# Reading a nanobody interface with an ABC transporter substrate-binding protein

The target, an ABC transporter substrate-binding protein: MNLLVIGGHERMEKDYMVMAKKKGYKTKVYTTMSSKLNNSIGRPDAVVILTSTVSHKMSRTVESQAKKQDILIVRHKNSSKVAFNECLDMVDECLGNCSKCKLKDKQKQKNI

The starting nanobody: EVQLLESGGGLVQPGGSLRLSCAASGFTVNRYGMSWVRQAPGKGPEWVSGISARRGYTYYADSVKGRFTISRDNSKNTLYLQMNSLRAEDTAVYYCAKLAFYGGGAYISYRGQGTLVTVSS

In silico complex, binder last:
Amino acid sequence: MNLLVIGGHERMEKDYMVMAKKKGYKTKVYTTMSSKLNNSIGRPDAVVILTSTVSHKMSRTVESQAKKQDILIVRHKNSSKVAFNECLDMVDECLGNCSKCKLKDKQKQKNI
Amino acid sequence: EVQLLESGGGLVQPGGSLRLSCAASGFTVNRYGMSWVRQAPGKGPEWVSGISARRGYTYYADSVKGRFTISRDNSKNTLYLQMNSLRAEDTAVYYCAKLAFYGGGAYISYRGQGTLVTVSS
């Protein structure tokens, strides 16, 4: 399965890739906008956006392309290892894998 | 309006088999991750199986791996759960569900009325 990561710190790129690889994701990480990314995000299974480290233009461009292709988008304001692991858990769960999640039966049902 | 209608439950003996169906309307089933969730009497909901959006990767709780198979038929907009080698502990109301995920947890966004599976000798 393929994961696109937008944002984060450059020195953490290898950490993101290693963490994702342990969950079976091949990852591409873009910490800054490039002409390649601007032209096409490709066809990843999910996009993770680490919003505190990405410009509004970069986020808007990536989100627009992902929405047109019905690609899952997961957002997180933090870019730490803990935050990225939470994003990977969300990706797994949104892709139909809740083997490590707990179902909460009391919150609320929303149209999504 | 999103609607989910489960069917195919019933009474079976241990070691028996059932196939559950979930007819979906108001959305296209292959655009979202879909799950089967069960609830035994007096217990909280338990995630049983899931299938991912578009590519259709399948996932199972450890308690059902090798016995249950999730599938879908996109032309019928329908989700299935094939249940084999049924055990008494599989007795529950089974729901077809679309989950919402955040903060390392999940909640049921949509589900049907459920279908009762009773496994008894």

The site centres on the target's Glu93 to Lys108, a helix end and the loop that follows it. Nanobody CDR3 runs along this stretch, while framework residues Val37, Pro45 and Trp47 gather around target Leu103. CDR2 meets target Leu95 and reaches toward target Asp45 and Gln69.

Each chain is numbered sequentially, without an antibody scheme, and residues belong to the nanobody unless marked as the target's. All structures and binding effects here are computed rather than measured, so they may be mistaken. Each variant is built on the template, the best design so far.

## The CDRs along the target loop

Problem: How do Phe101Tyr and Ala106Pro, both in CDR3, affect the starting design?

Solution: The variant ranks worse and cannot be placed reliably on the target. In the template, Phe101 rests on target Glu93 and Cys94, and Ala106 forms backbone hydrogen bonds with target Lys102 and Lys104. Proline lacks an amide hydrogen and may disrupt that pairing, though neither change is tested alone.

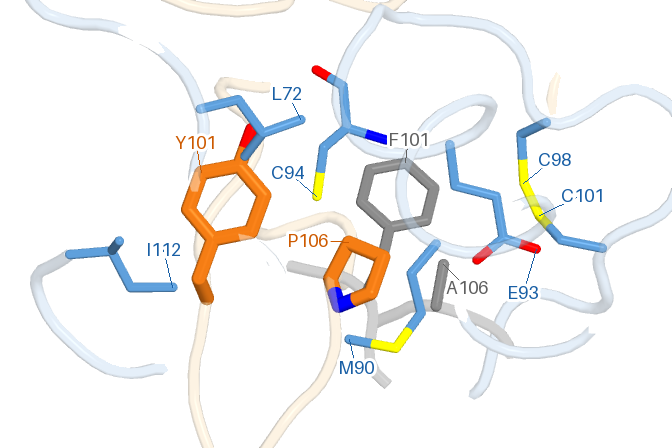
Ala106Pro and Phe101Tyr overlaid on the template's pose, with old side chains gray, new ones orange, and target residues, including Glu93, Cys94 and Cys101, blue. In every panel, a dashed line is a polar contact in that particular model; only those that persist from model to model count as bonds in the text.

Problem: What follows from Arg55Phe in CDR2 with Phe101Ser in CDR3?

Solution: A predicted loss, with no dependable binding pose. Phenylalanine cannot reproduce Arg55's salt bridge to target Asp45, and serine offers target Glu93 and Cys94 much less surface than a ring does. Either could be costly.

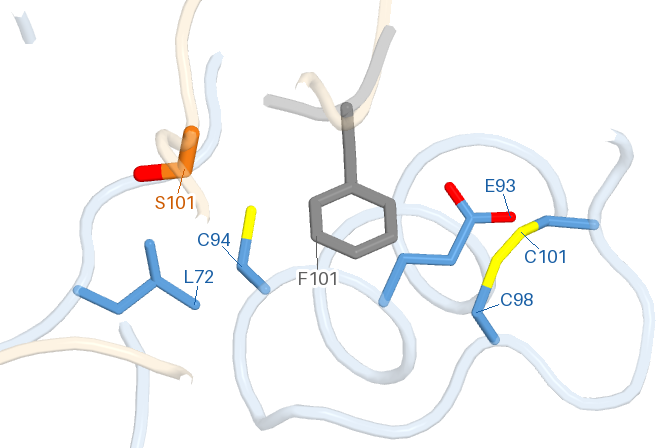
Phe101Ser overlaid on the template's pose, near target Glu93 and Cys94.

Problem: How does Ser52Val in CDR2 fare with Ser109Trp in CDR3?

Solution: It ranks worse, and its placement is uncertain. Ser52 lies against target Leu95, their backbones hydrogen-bonded, so a branched valine may crowd the pair. Ser109 only grazes target Gln109, leaving little evidence about what tryptophan does there.

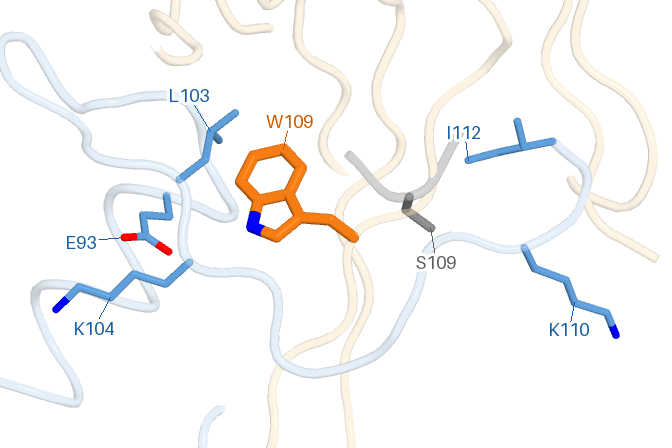
Ser109Trp with target Glu93, Leu103 and Lys104.

Problem: What about Tyr57Trp in CDR2 and Ile108Ser in CDR3?

Solution: The pair brings a predicted loss. Tyr57 leans on target Met1, while Ile108 just brushes target Lys104 and Gln109. With no reliable model of the new complex, these modest contacts do not explain the result.

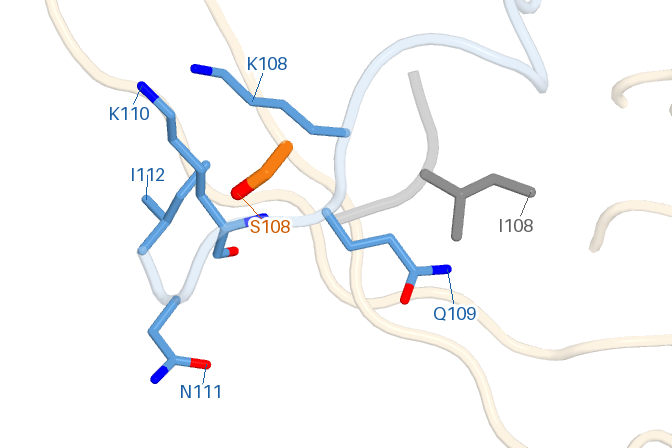
Ile108Ser overlaid on the template's pose, near target Lys108 and Gln109.

## Around target Gly96 and Asn97

Problem: Where do Tyr59Leu in CDR2 and Gly105Trp in CDR3 leave the design?

Solution: It ranks worse, without a settled pose. Tyr59 covers target Gly96 and Asn97, a surface that may suit a flat ring better than leucine. Gly105 makes only glancing contact with target Lys102 and Lys104, but tryptophan could alter the loop's shape.

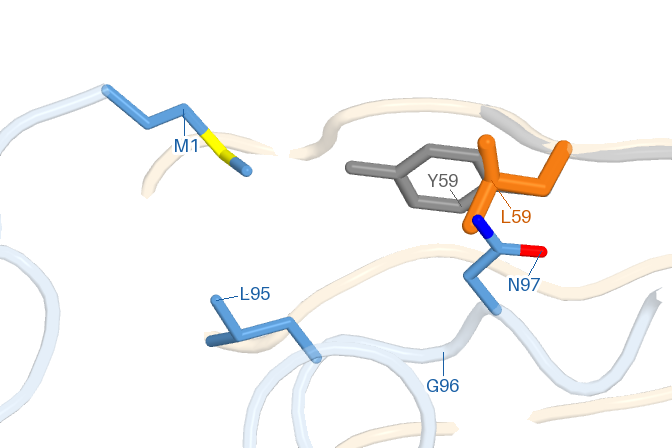
Tyr59Leu overlaid on the template's pose, beside target Gly96 and Asn97.

Problem: What do two threonines in CDR2, Gly50Thr and Tyr59Thr, produce?

Solution: The result is a predicted loss, and the new contacts are uncertain. One change adds a branched side chain where Gly50 skims target Gly96, and the other removes the ring covering target Gly96 and Asn97. Crowding and lost packing are both plausible.

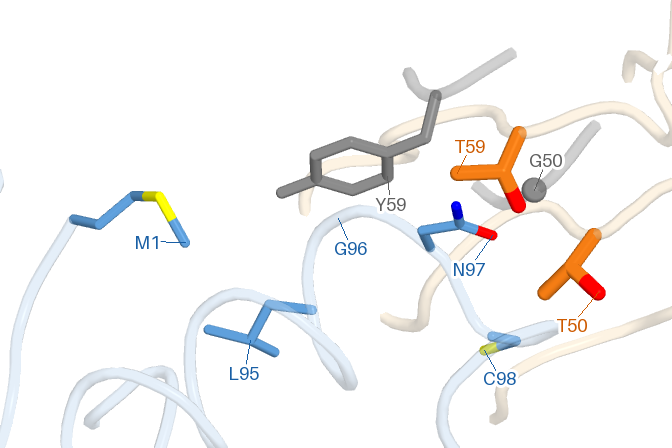
Tyr59Thr and Gly50Thr with target Leu95, Gly96 and Asn97.

Problem: How does Gly33Tyr in CDR1 combine with Tyr59His in CDR2?

Solution: The combination ranks worse and yields no trustworthy pose. Gly33 lightly touches target Cys94, where tyrosine may not fit. Histidine keeps a ring at the position facing target Gly96 and Asn97, and its own effect cannot be separated here.

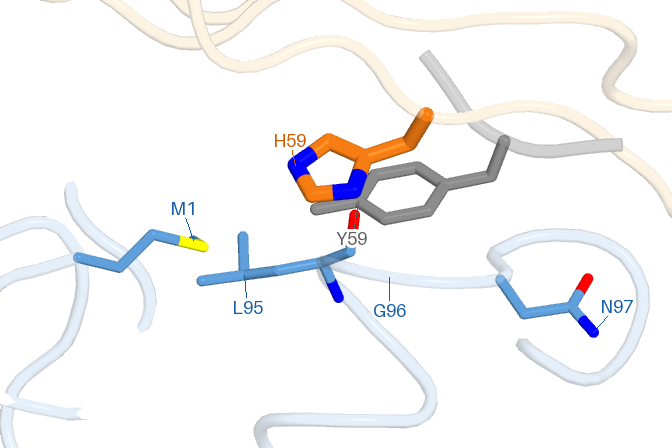
Tyr59His with target Met1, Leu95 and Asn97.

## The flanks and core of the site

Problem: What happens with Arg54Ser in CDR2 and Gly104Phe in CDR3?

Solution: A large predicted gain makes this variant the template. Gly104 has no consistent partner, whereas Phe104 lies against target Lys22 and Lys23 and forms a backbone hydrogen bond with target Lys102. The hydrocarbon stems of those two helical lysines plausibly suit an aromatic ring. Ser54 gives up arginine's hydrogen bond to the backbone of target Gln69 and only grazes target Asp70.

The whole pose also shifts. Ala53 gains a backbone bond with target Cys94, Arg55 meets target Asp70, and Tyr59 trades target Gly96 for Leu95. Arg31 loses its salt bridge to target Asp70, and Tyr57 leaves target Met1. The credit therefore belongs to the pair and cannot be pinned on one contact.

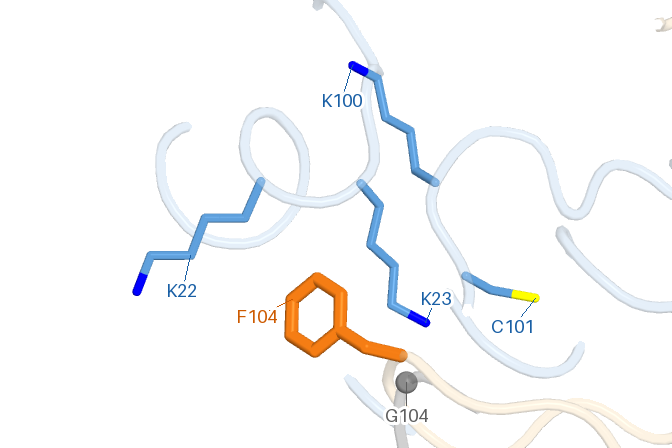
Gly104Phe near target Lys22 and Lys23, with the earlier binder overlaid on the variant's pose.

Problem: On this template, what do Tyr57Arg in CDR2 and Phe101Tyr in CDR3 do?

Solution: The variant ranks better, and both changes carry forward. Where Tyr57 scarcely reaches target Asp45, Arg57 packs against it and forms a salt bridge. Tyr101 keeps most of phenylalanine's packing, on target Asp92, Glu93, Asn97, Cys98 and Cys101. It loses contact with target Gly96 and a backbone bond to target Glu93, but hydrogen-bonds to the backbone of target Asn97.

Either new polar contact could help. Phe101Tyr also appears in an earlier losing pair, which suggests that the accompanying change or the template matters.

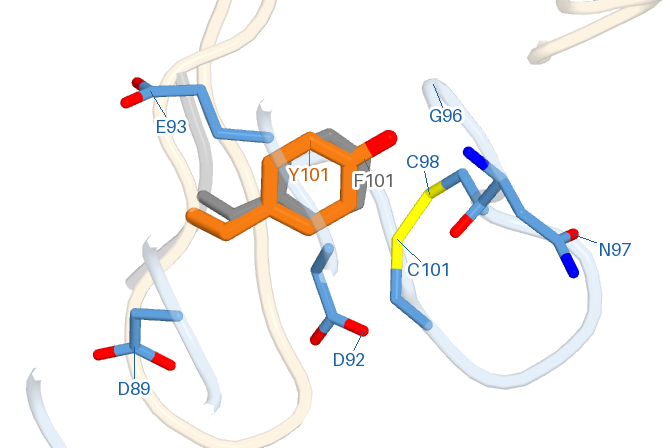
Phe101Tyr with target Asp92, Glu93, Asn97 and Cys98.

Problem: How do the CDR3 changes Leu99Met and Gly105Glu compare with the template?

Solution: They rank far worse, with no credible pose. Leu99 joins the framework in packing against target Leu103, and the more flexible methionine may fit that cluster poorly. Gly105 only skims target Cys101, Lys102 and Lys104, so glutamate's part is unclear.

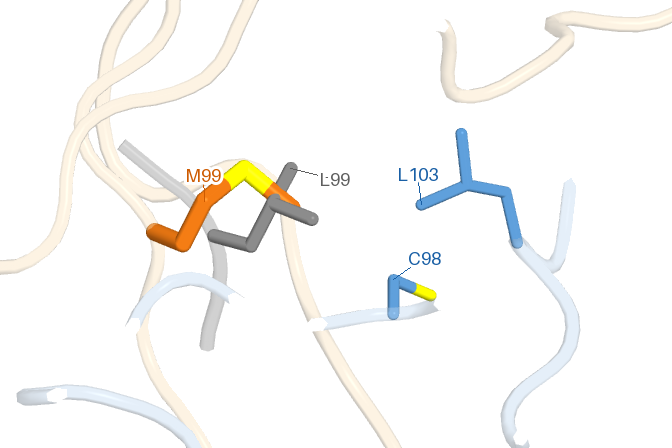
Leu99Met overlaid on the template's pose, beside target Cys98 and Leu103.

Problem: What is the effect of Arg57Lys in CDR2 with Ala100Asn in CDR3?

Solution: The predicted loss is large and the placement unreliable. Lysine keeps the charge but may not match arginine's reach and hydrogen bonding at target Asp45. Ala100 hardly contacts target Glu93, although a larger, polar asparagine could disturb CDR3 itself.

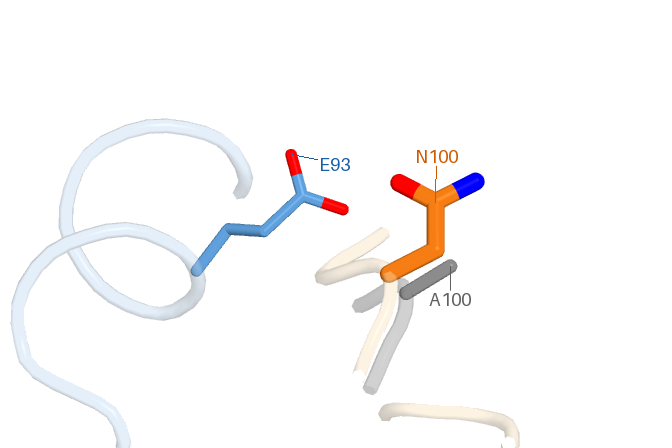
Ala100Asn overlaid on the template's pose, near target Glu93.

Problem: And Arg55Asn in CDR2 with Tyr110Asn in CDR3?

Solution: This variant ranks far worse and lacks a well-defined pose. Arg55 hydrogen-bonds to the backbone of target Pro44 and lies against target Asp70, contacts that asparagine may be too short to make. Tyr110 has no steady target partner, so any effect there is probably indirect.

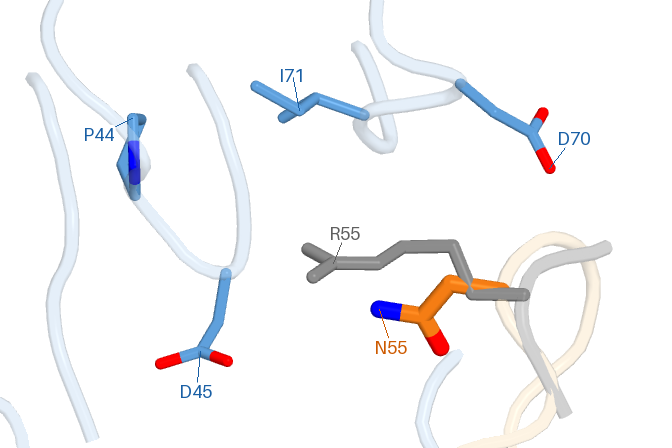
Arg55Asn overlaid on the template's pose, near target Pro44, Asp45 and Asp70.

## The CDR3 tip and the target's lysines

Problem: What comes of Gly33Lys in CDR1 and Phe104Thr in CDR3?

Solution: A large predicted loss, with the new geometry unresolved. In this template, Gly33 forms backbone hydrogen bonds with target Glu93 and Cys94, an approach that may leave no room for lysine. Threonine also removes the ring resting on target Lys22 and Lys23.

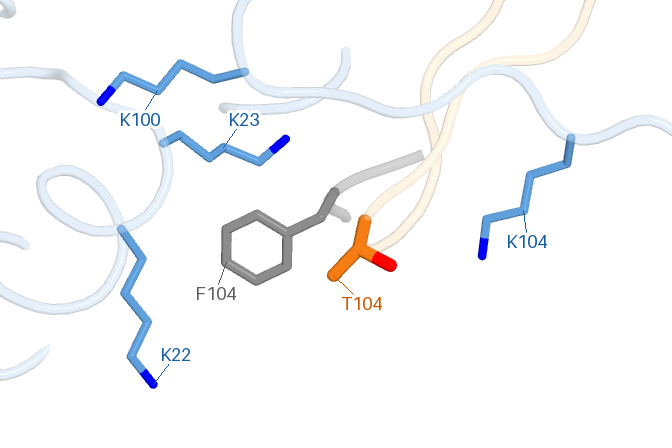
Phe104Thr overlaid on the template's pose, near target Lys22 and Lys23.

Problem: How does CDR3 respond to Gly103Gln and Tyr107Leu?

Solution: The design ranks far worse and cannot be positioned with confidence. The backbone of Gly103 hydrogen-bonds to target Lys23 and Asp89, perhaps in a geometry that needs glycine. Leucine meanwhile replaces the ring that meets target Gln107.

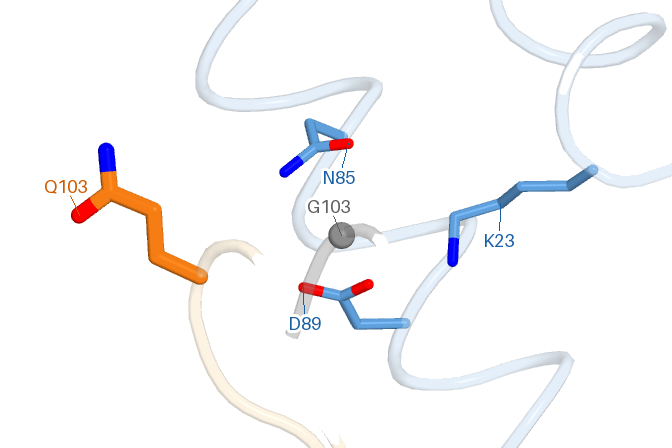
Gly103Gln overlaid on the template's pose, near target Lys23 and Asp89.

Problem: What if Phe104Ala and Gly105Tyr move the aromatic ring one place along CDR3?

Solution: The variant ranks worse. Ala104 keeps the backbone bond to target Lys102 but loses the packing on target Lys22 and Lys23. Tyr105 settles against target Lys102 and Lys104, and Tyr107 picks up target Lys104 and Lys106. These additions apparently do not make up for the ring at 104.

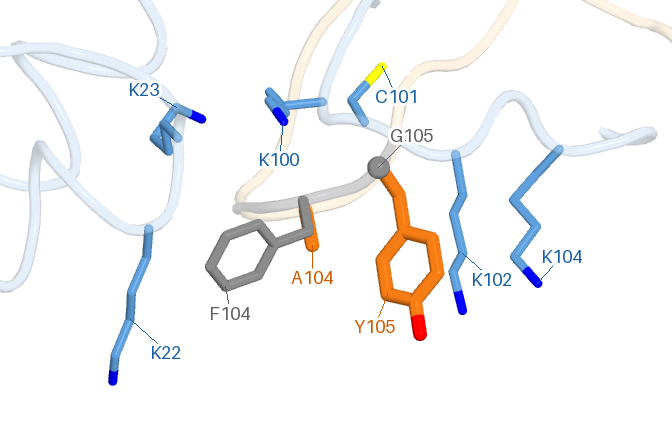
Phe104Ala and Gly105Tyr with target Lys22, Lys23, Lys102 and Lys104.

Problem: What if Phe104Ala comes with Ala106Pro?

Solution: Now the predicted loss is large. Ala104 loses both the lysine packing and its backbone bond to target Lys102. Pro106 touches target Cys101 and keeps the bond with target Lys104, but drops the one with target Lys102, consistent with its missing amide hydrogen. Tyr101 also loses packing on target Asn97 and Cys98, and Tyr59 on target Leu95, suggesting that the disturbance spreads.

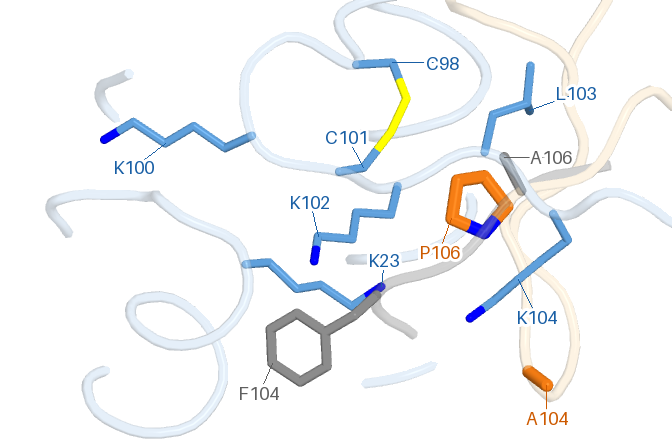
Ala106Pro and Phe104Ala with target Lys23, Cys101, Lys102 and Lys104.

Problem: How do Tyr59His in CDR2 and Gly105Glu in CDR3 fare together?

Solution: They bring a predicted gain and enter the template. His59 retains packing on target Met1 and Asn97 and exchanges packing on target Leu95 for a hydrogen bond to its backbone. Glu105 forms a salt bridge with target Lys104, which glycine only brushes. Elsewhere, Ser54 hydrogen-bonds to target Asp70, Tyr102 meets target Lys108, and Tyr107 meets target Lys104.

An acid plausibly suits this lysine-rich loop. Both changes also occur in losing variants, which casts suspicion on their partners there, Gly33Tyr and Leu99Met, without proving either responsible.

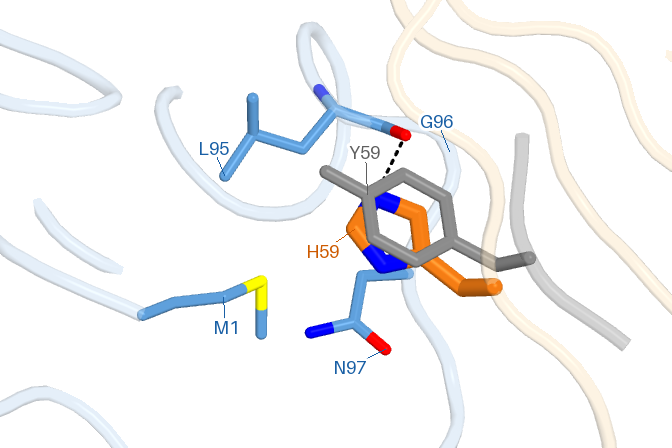
Tyr59His with target Met1, Leu95, Gly96 and Asn97.

Problem: What do Leu99Gly and Gly103His do within CDR3?

Solution: The variant ranks far worse, and no convincing pose emerges. Glycine removes the side chain that meets target Leu103, while histidine adds bulk where the backbone bonds to target Lys23 and Asp89. Either may account for the loss.

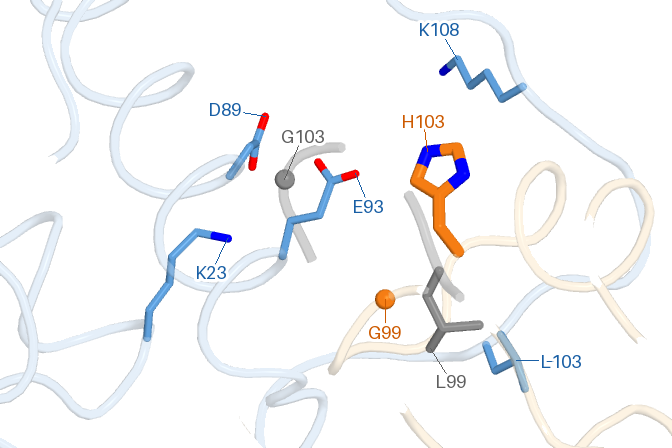
Gly103His and Leu99Gly overlaid on the template's pose, near target Lys23, Asp89 and Leu103.

## The whole interface

The best design carries Arg54Ser, Tyr57Arg, Tyr59His, Phe101Tyr, Gly104Phe and Gly105Glu. It ranks far better than the start, and its interface is predicted with confidence.

Its sequence: EVQLLESGGGLVQPGGSLRLSCAASGFTVNRYGMSWVRQAPGKGPEWVSGISASRGRTHYADSVKGRFTISRDNSKNTLYLQMNSLRAEDTAVYYCAKLAYYGFEAYISYRGQGTLVTVSS

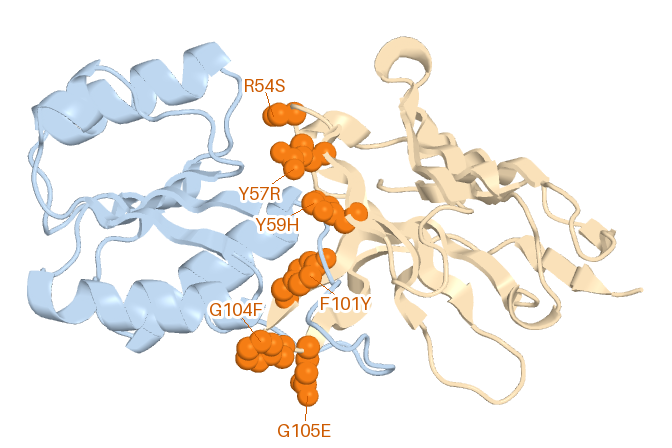
The final complex, with the target pale blue, the nanobody pale orange, and side chains that differ from the start as orange spheres.

The predictions favor a hydrophobic seat for target Leu103, built from Val37, Pro45, Trp47 and Leu99. In CDR3 they favor tyrosine at 101 by the target's helix end, an aromatic ring at 104 against target Lys22 and Lys23, and an acid at 105 facing target Lys104. Small residues, Gly103 and Ala106, supply backbone hydrogen bonds. In CDR2, the preferred design has serines at 52 and 54, long arginines at 55 and 57 reaching target Pro44 and Asp45, and a hydrogen-bonding ring at 59.

The predictions argue against bulk at Gly33 or Gly103, proline at 106, a small residue at 104, and replacing Leu99 or either arginine. Because every variant contains two changes, each single-position preference remains an inference.